# Editing a minibinder against Hyphomicrobiales nitrate reductase

The target is nitrate reductase from Hyphomicrobiales, possibly a single domain of it.

Target sequence: MSNTFVNPLSRGTPGVVNKARAIKQWAREQLALPDWAVVSVNELACHLPGCPPKETVVLVMRDGATMQVSIHKAMQQVTEDDIADAFASMRGRENGS

Starting binder sequence: MSKNELIAEIAMLLIQLAKNGEFKGIPGIQVVADSGHYSFFLKKLLKALKKVSKKDLEEIYDNPSLEKLKEVMKKLIKELEKEN

Predicted complex (target, then binder):
């Protein structure tokens, strides 16, 4: 292989890494998560028609429970209010199950 | 990285590749994605990935290639079809 394969799990620039850390902290605070809970923050790109160009997905795993929210913004554009709104809205849906 | 962290990261990568059409043509992909929405697909992937050993998850995470991830997706689809 003449070119090194770019790791698709790479988060890119240092600014993206810092924002992901902030988003994780906002999710932990919003849900009052214990230290052992897993929070994963990923930016997804979509190049298909009708798909948002980027979205930020936050995954929370605690014991056997999993919560996931999607914010249709690039990670750098995600605000603390976006995180609070997303989890508040999902809680309403979760209670309906 | 814990096993749950590995599962989360790999599942998110597989979802992104699926959204970008990279798994087009894999037998059974329509059944998994046919629920119409990747949030439901993500839940299924997380469940299937919990059955994979931490060591195997680490290999996937450390050296991801499209070819490797396609093979992972094929295996996961077969696992998901058994649960139907």
């Amino acid at each position: 292989m003449s070119n090194t394969f770019v790791n698709p799990l790479s988060r890119g620039t240092p600014g993206v890494v810092n924002k992901a850390r902030a988003i994780k902290q906002w999710a932990r605070e919003q849900l009052a998560l214990p230290d052992w809970a897993v929070v994963s923050v990923n930016e997804l790109a979509c190049h298909l028609p009708g798909c948002p160009p980027k979205e930020t997905v936050v995954l929370v795993m605690r014991d056997g429970a999993t919560m996931q929210v999607s914010i249709h913004k690039a990670m750098q554009q995600v605000t603390e209010d976006d995180i609070a709104d997303a989890f508040a809205s999902m809680r309403g849906r979760e209670n309906g199950s | 990285m814990s096993k749950n962290e590995l599962i989360a990261e790999i599942a998110m990568l597989l979802i992104q590749l699926a959204k970008n059409g990279e798994f087009k043509g894999i037998p059974g992909i329509q059944v998994v994605a046919d629920s119409g929405h990747y949030s439901f697909f993500l839940k299924k992937l997380l469940k299937a990935l919990k059955k994979v050993s931490k060591k195997d998850l680490e290999e996937i995470y450390d050296n991801p290639s499209l070819e490797k991830l396609k093979e992972v997706m094929k295996k996961l689809i077969k696992e998901l079809e058994k649960e139907n």

All structures and changes in binding described here are predicted, not measured.

## N to E at position 20

With N to E at position 20, the binder is predicted to bind the target less avidly. The original N20, in the binder's first helix, only grazes target A45 and H47, yet the variant has no reliably predicted binding pose. Such slight contacts do not explain the loss. The starting design remains the parent sequence, the best so far and the basis for the next edit.

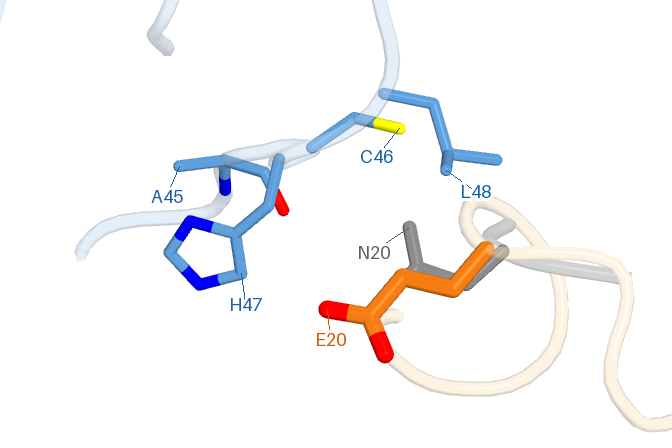
N to E at position 20 beside target A45, C46, H47 and L48, with the old side chain gray, the new one orange and target residues blue. The close-ups each come from a single predicted structure, whose polar contacts are dashed; only those that persist from model to model count as bonds in the text.

## S to F at position 65

The predicted effect of S to F at position 65 on binding is essentially nil. S65, in a binder loop, has no consistent contact, whereas the aromatic ring of F65 rests against target N3, T4 and F5. However, the pose shifts, and binder K19 loses its packing on target C46 and its salt bridge to E55. Gains and losses may cancel, and the edit is dropped.

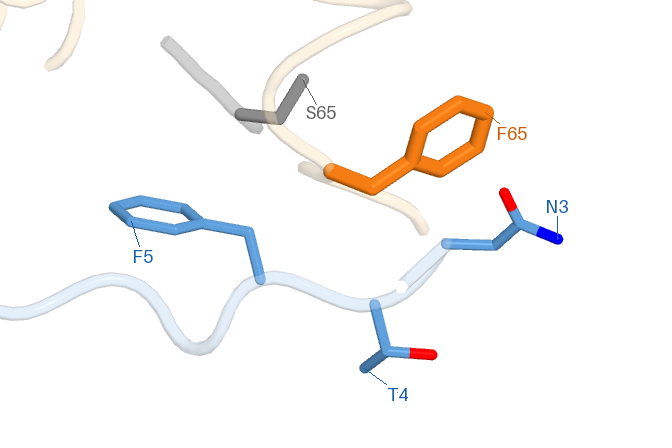
S to F at position 65, with target N3, T4 and F5.

## M to S at position 12 and I to W at position 15

Together, M to S at position 12 and I to W at position 15 are predicted to strongly disfavor binding. In the first helix, M12 lies against target N42, L44 and V57, while I15 just brushes L44. The variant cannot be placed with confidence. Serine may leave a hydrophobic patch uncovered, or tryptophan may crowd the interface, but the pair cannot be separated. Neither is kept.

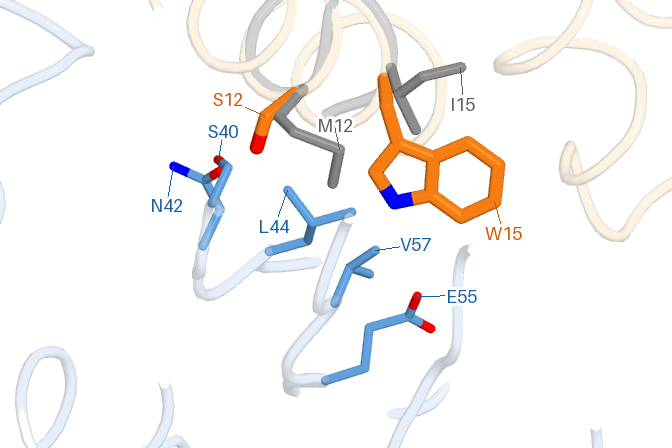
M to S at position 12 and I to W at position 15, laid onto the parent's pose, with target S40, N42, L44, E55 and V57.

## S to K at position 39

Adding S to K at position 39 should leave predicted binding about the same. S39, in the binder's third helix, makes a backbone hydrogen bond to target Q68. K39 instead forms a salt bridge with target E55, and binder I7 gains contact with target M61. Because binder K19 loses its own bridge to E55, one lysine seems simply to replace another. The parent sequence stands.

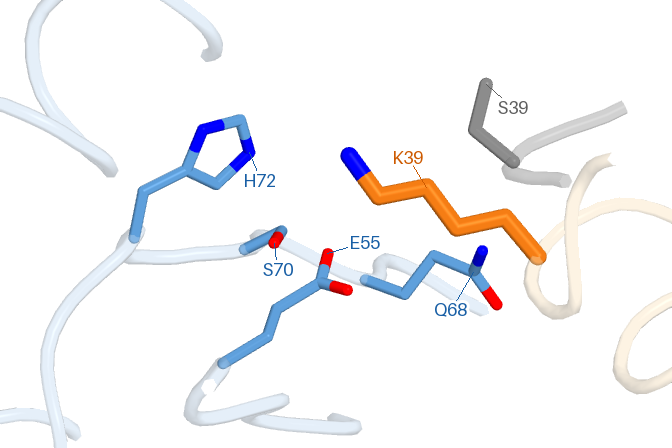
S to K at position 39, with target E55, Q68, S70 and H72.

## S to Q at position 39

S to Q at position 39 is expected to make little difference to binding. The hydrogen bond to target Q68 survives, as suits a bond made through the backbone. Neighboring binder Y38 gains packing on target E55 and V57 and a hydrogen bond to S70, but these bring no clear predicted benefit. The edit is set aside.

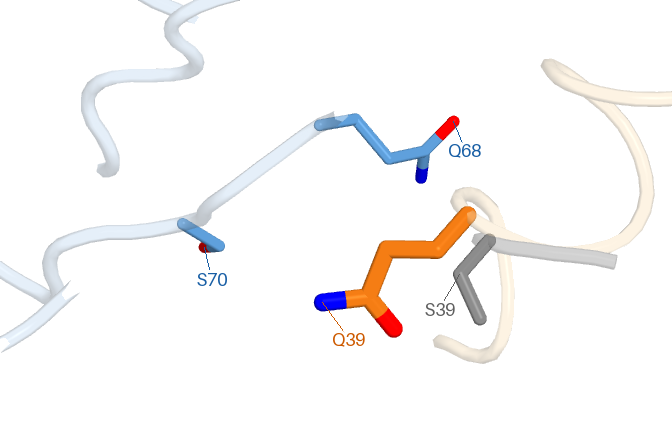
S to Q at position 39, with target Q68 and S70.

## E to A at position 9

With E to A at position 9, the modelled binder may well bind the target much as before. E9, in the first helix, forms a salt bridge with target R11 and a hydrogen bond to S40. Alanine makes neither, while binder M12 picks up target L59. Polar contacts that compete with water often yield little net energy, which may be the case here. The parent sequence keeps E9.

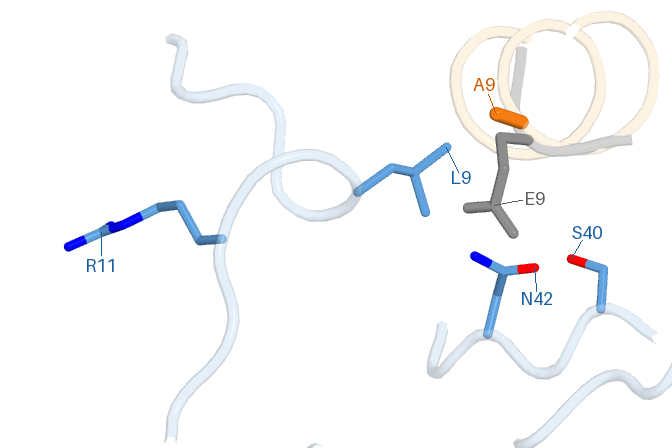
E to A at position 9, with target L9, R11, S40 and N42.

## N to P at position 20

For N to P at position 20, the prediction for binding is unfavorable. The light touch of N20 on target A45 and H47 gives way to an uncertain pose. Proline can disrupt a helix, but glutamate also fares poorly here, so a shared explanation might be that asparagine supports the local shape of the binder. The edit is discarded.

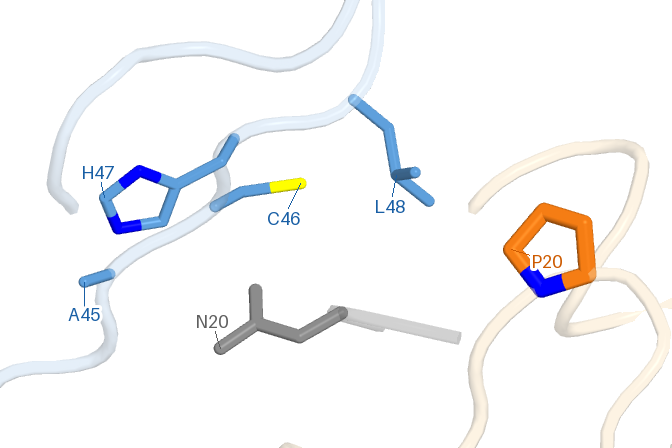
N to P at position 20, laid onto the parent's pose, with target A45, C46, H47 and L48.

## K to E at position 19

K to E at position 19, in the binder's first helix, has a roughly neutral predicted influence on binding. K19 packs against target L44 and C46 and pairs with E55. In a shifted pose, E19 lies against L44 and A45 and hydrogen-bonds to the A45 backbone.

Binder I7, H37 and S39 gain contacts with target M61, L48 and E55, respectively, while binder M12 leaves target V57 and binder Q16 leaves L44. The interface appears to absorb the charge reversal by rearranging, suggesting that the salt bridge is dispensable. The parent sequence is unchanged.

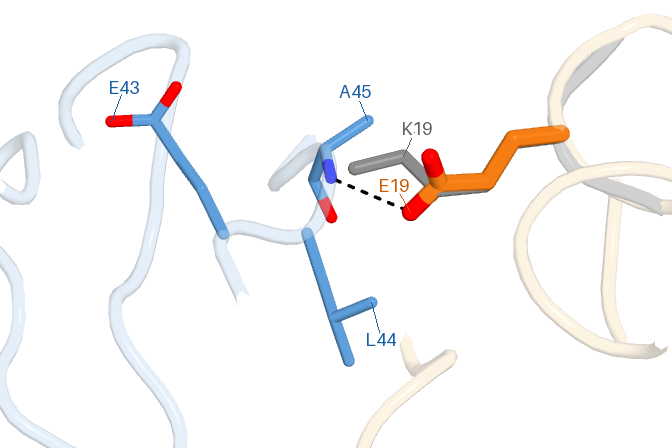
K to E at position 19, with the old binder laid onto the new pose beside target E43, L44 and A45.

## A to N at position 8

Adding A to N at position 8 is predicted to make binding much tighter. The small A8, in the first helix, scarcely reaches the target's strand residues S40, L59 and M61. N8 packs against all three and hydrogen-bonds to S40. Asparagine seems long enough to fill the gap, and its amide finds a polar partner there.

Binder E9, M12 and Y38 also gain packing on target L9, L59 and L44, respectively, although the salt bridge from binder K19 to target E55 is lost. This variant becomes the parent sequence.

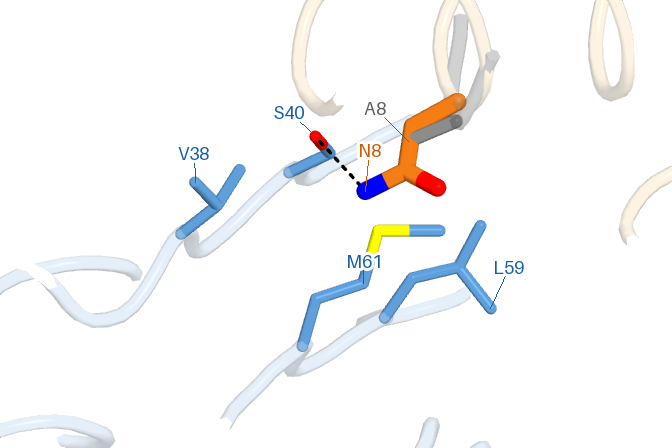
A to N at position 8, with target V38, S40, L59 and M61.

## S to H at position 35 and S to E at position 39

The combination of S to H at position 35 and S to E at position 39 is predicted to improve binding. In the second helix, S35 grazes target L48, and H35 lightly touches both L48 and C51. E39 gives up the serine's hydrogen bond to target Q68, retaining only marginal contact.

Elsewhere, binder Q16 gains packing on target L9 and binder P64 on target F5, while binder E9 loses target L9 and binder K19 loses target C46. The edited residues' own contacts do not explain the gain, and neither edit can be credited alone. Both join N8 in the new parent sequence.

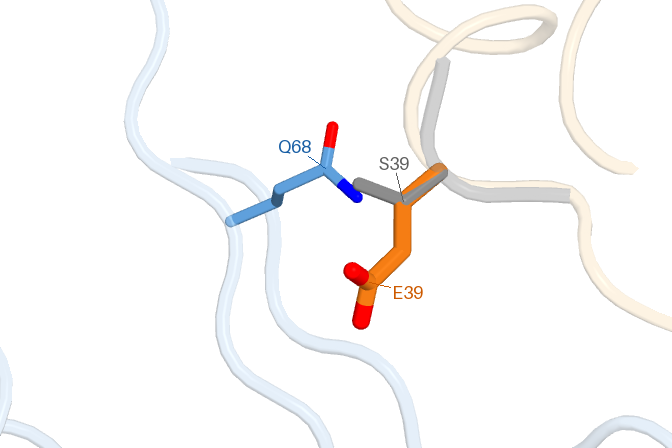
S to E at position 39, with target Q68.

## N to E at position 20 and P to A at position 64

With N to E at position 20 and P to A at position 64, the binder is expected to bind far less avidly. In this parent sequence, N20 skims target P8 and A45, and the loop residue P64 rests against target F5. No dependable pose emerges for the variant. Losing the proline ring could matter, but E20 is already unfavorable alone in the starting design. Neither edit is carried forward.

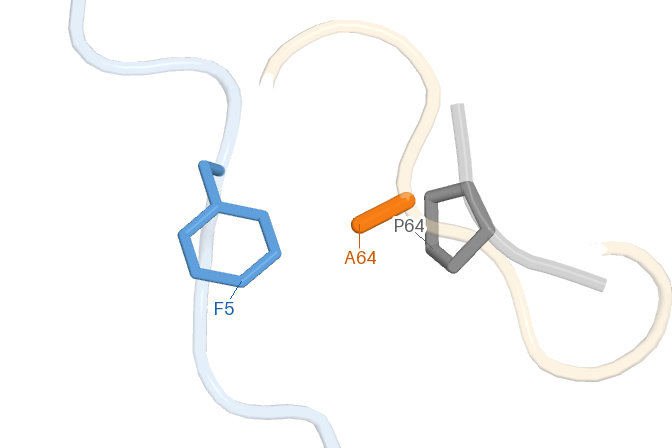
P to A at position 64, with target F5.

## Q to K at position 16 and K to E at position 43

For Q to K at position 16 with K to E at position 43, the predicted effect on binding is highly unfavorable. Q16, in the first helix, nestles against target P8, L9, L44 and A45 and hydrogen-bonds to the A45 backbone. K43, in the third helix, hardly meets target Q68. The variant's placement is uncertain. Position 16 has more contacts to lose, though this pair alone cannot identify the cause. The parent sequence stays.

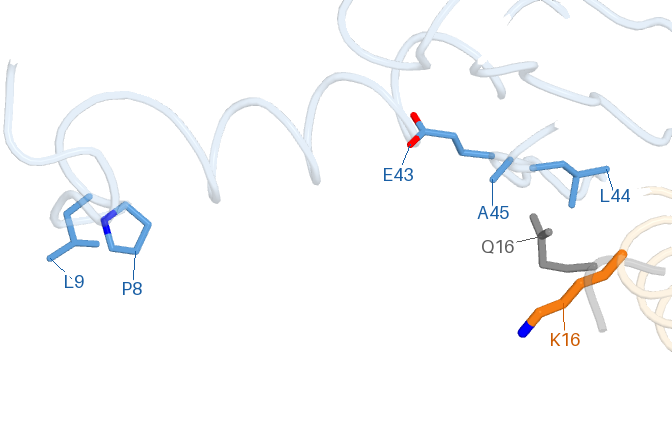
Q to K at position 16, with target P8, L9, E43, L44 and A45.

## Q to K at position 16 and P to A at position 64

Pairing Q to K at position 16 with P to A at position 64 strongly disfavors binding in the prediction. Both original residues touch the target's N-terminal loop, Q16 at P8 and L9 and P64 at F5, and the variant has no trustworthy pose. The alanine's contribution is unknown, since it again accompanies another edit. Both are dropped.

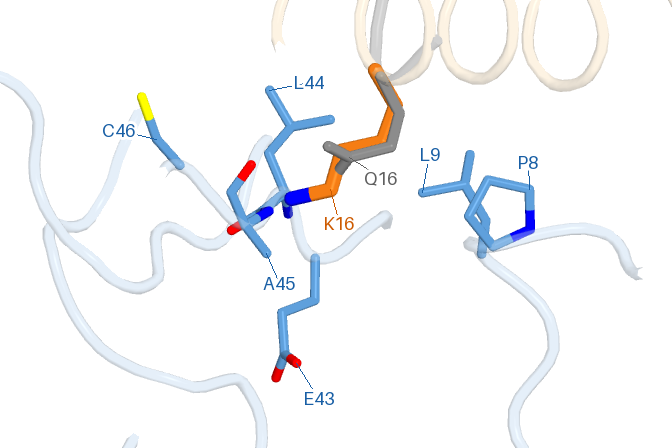
Q to K at position 16, laid onto the parent's pose, with target P8, L9, E43, L44, A45 and C46.

## N to V at position 8 and M to Q at position 12

Adding N to V at position 8 and M to Q at position 12 makes computed binding much weaker. N8 contacts target S40, L59 and M61, and M12, one helical turn away, covers target N42, L44, V57 and L59. The variant finds no well-defined pose. Valine's side chain cannot hydrogen-bond to S40, and glutamine brings a polar amide to a largely hydrophobic patch. Either could be responsible, and the parent sequence retains N8 and M12.

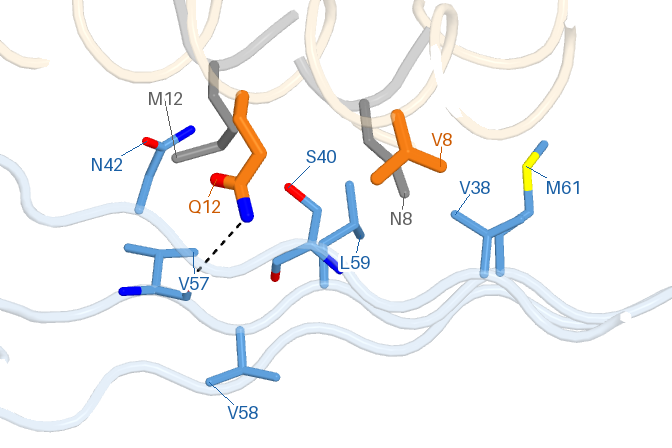
N to V at position 8 and M to Q at position 12, with target V38, S40, N42, V57, V58, L59 and M61.

## Q to K at position 16

Q to K at position 16 is predicted to impair binding severely. Even alone, it leaves the binder without a reliable pose, so it could account for both paired results that include it. Glutamine's neutral amide can bond to the backbone of target A45 amid the nonpolar P8, L9 and L44, where a charged lysine is likely harder to accommodate. The edit is not kept.

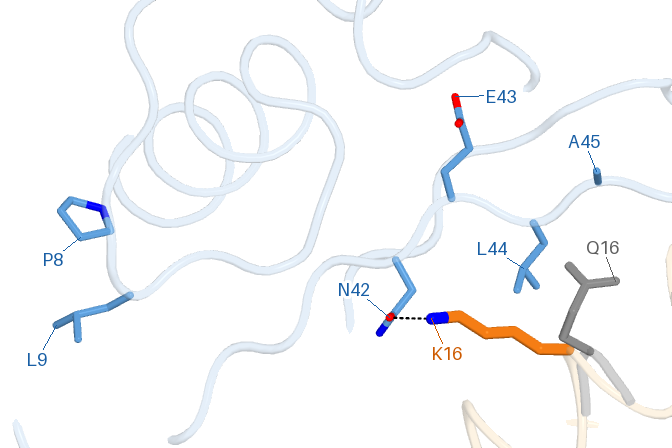
Q to K at position 16, with target P8, L9, N42, E43, L44 and A45.

## N to E at position 20

With N to E at position 20, the current parent sequence is predicted to bind far less avidly. N20 has only glancing contact with target P8 and A45, and the variant's pose is again unresolved. The contacts offer no explanation, but this edit is enough to account for the earlier loss alongside P to A at position 64. The parent sequence stands.

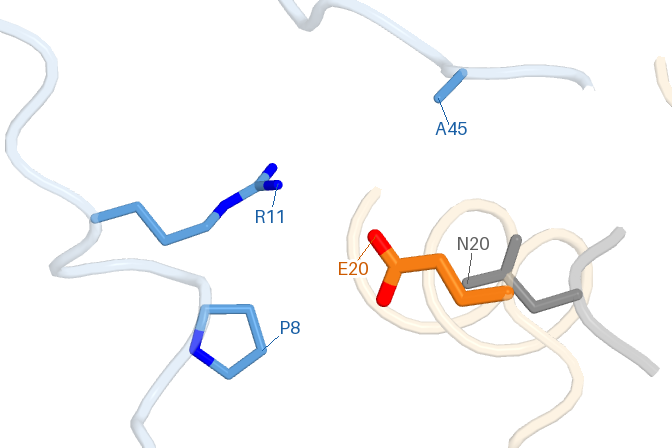
N to E at position 20, with target P8, R11 and A45.

## The resulting design

The best design carries A to N at position 8, S to H at position 35 and S to E at position 39. It is predicted to bind far better than the start, with a confidently modelled interface.

Final binder sequence: MSKNELINEIAMLLIQLAKNGEFKGIPGIQVVADHGHYEFFLKKLLKALKKVSKKDLEEIYDNPSLEKLKEVMKKLIKELEKEN

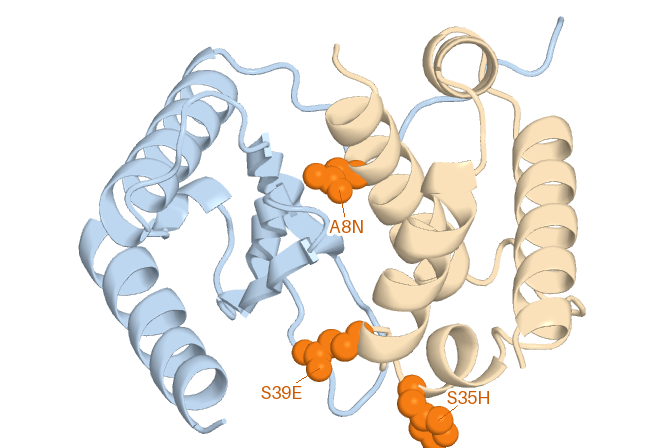
The final complex, with the target pale blue, the binder pale orange and side chains that differ from the start as orange spheres.

## What this target wants from a binder

The predictions favor a first helix fitted closely against the target's strands. Position 8 suits asparagine, which bonds to target S40 while packing on L59 and M61. Position 16 suits neutral glutamine, reaching the target A45 backbone. At position 12, a flexible hydrophobic methionine covers target L44, V57 and L59, although its polar replacements are tested only in pairs.

Around this core, binder N4 and E5 meet target V38, and binder L13, L17, P64 and L69 gather around target F5. Binder Y38 contacts target L44 and E55, while binder L42, L46 and K50 reach target Q68, T66 and G64, respectively. H35 and E39 are favored as a pair.

The predictions favor avoiding lysine at position 16 and glutamate or proline at position 20, where asparagine is preferred despite its sparse contacts. Salt bridges from positions 9, 19 or 39 and an aromatic ring at position 65 show little computed benefit. The clearest predicted gain from one edit comes from filling a gap with a side chain that both packs and hydrogen-bonds.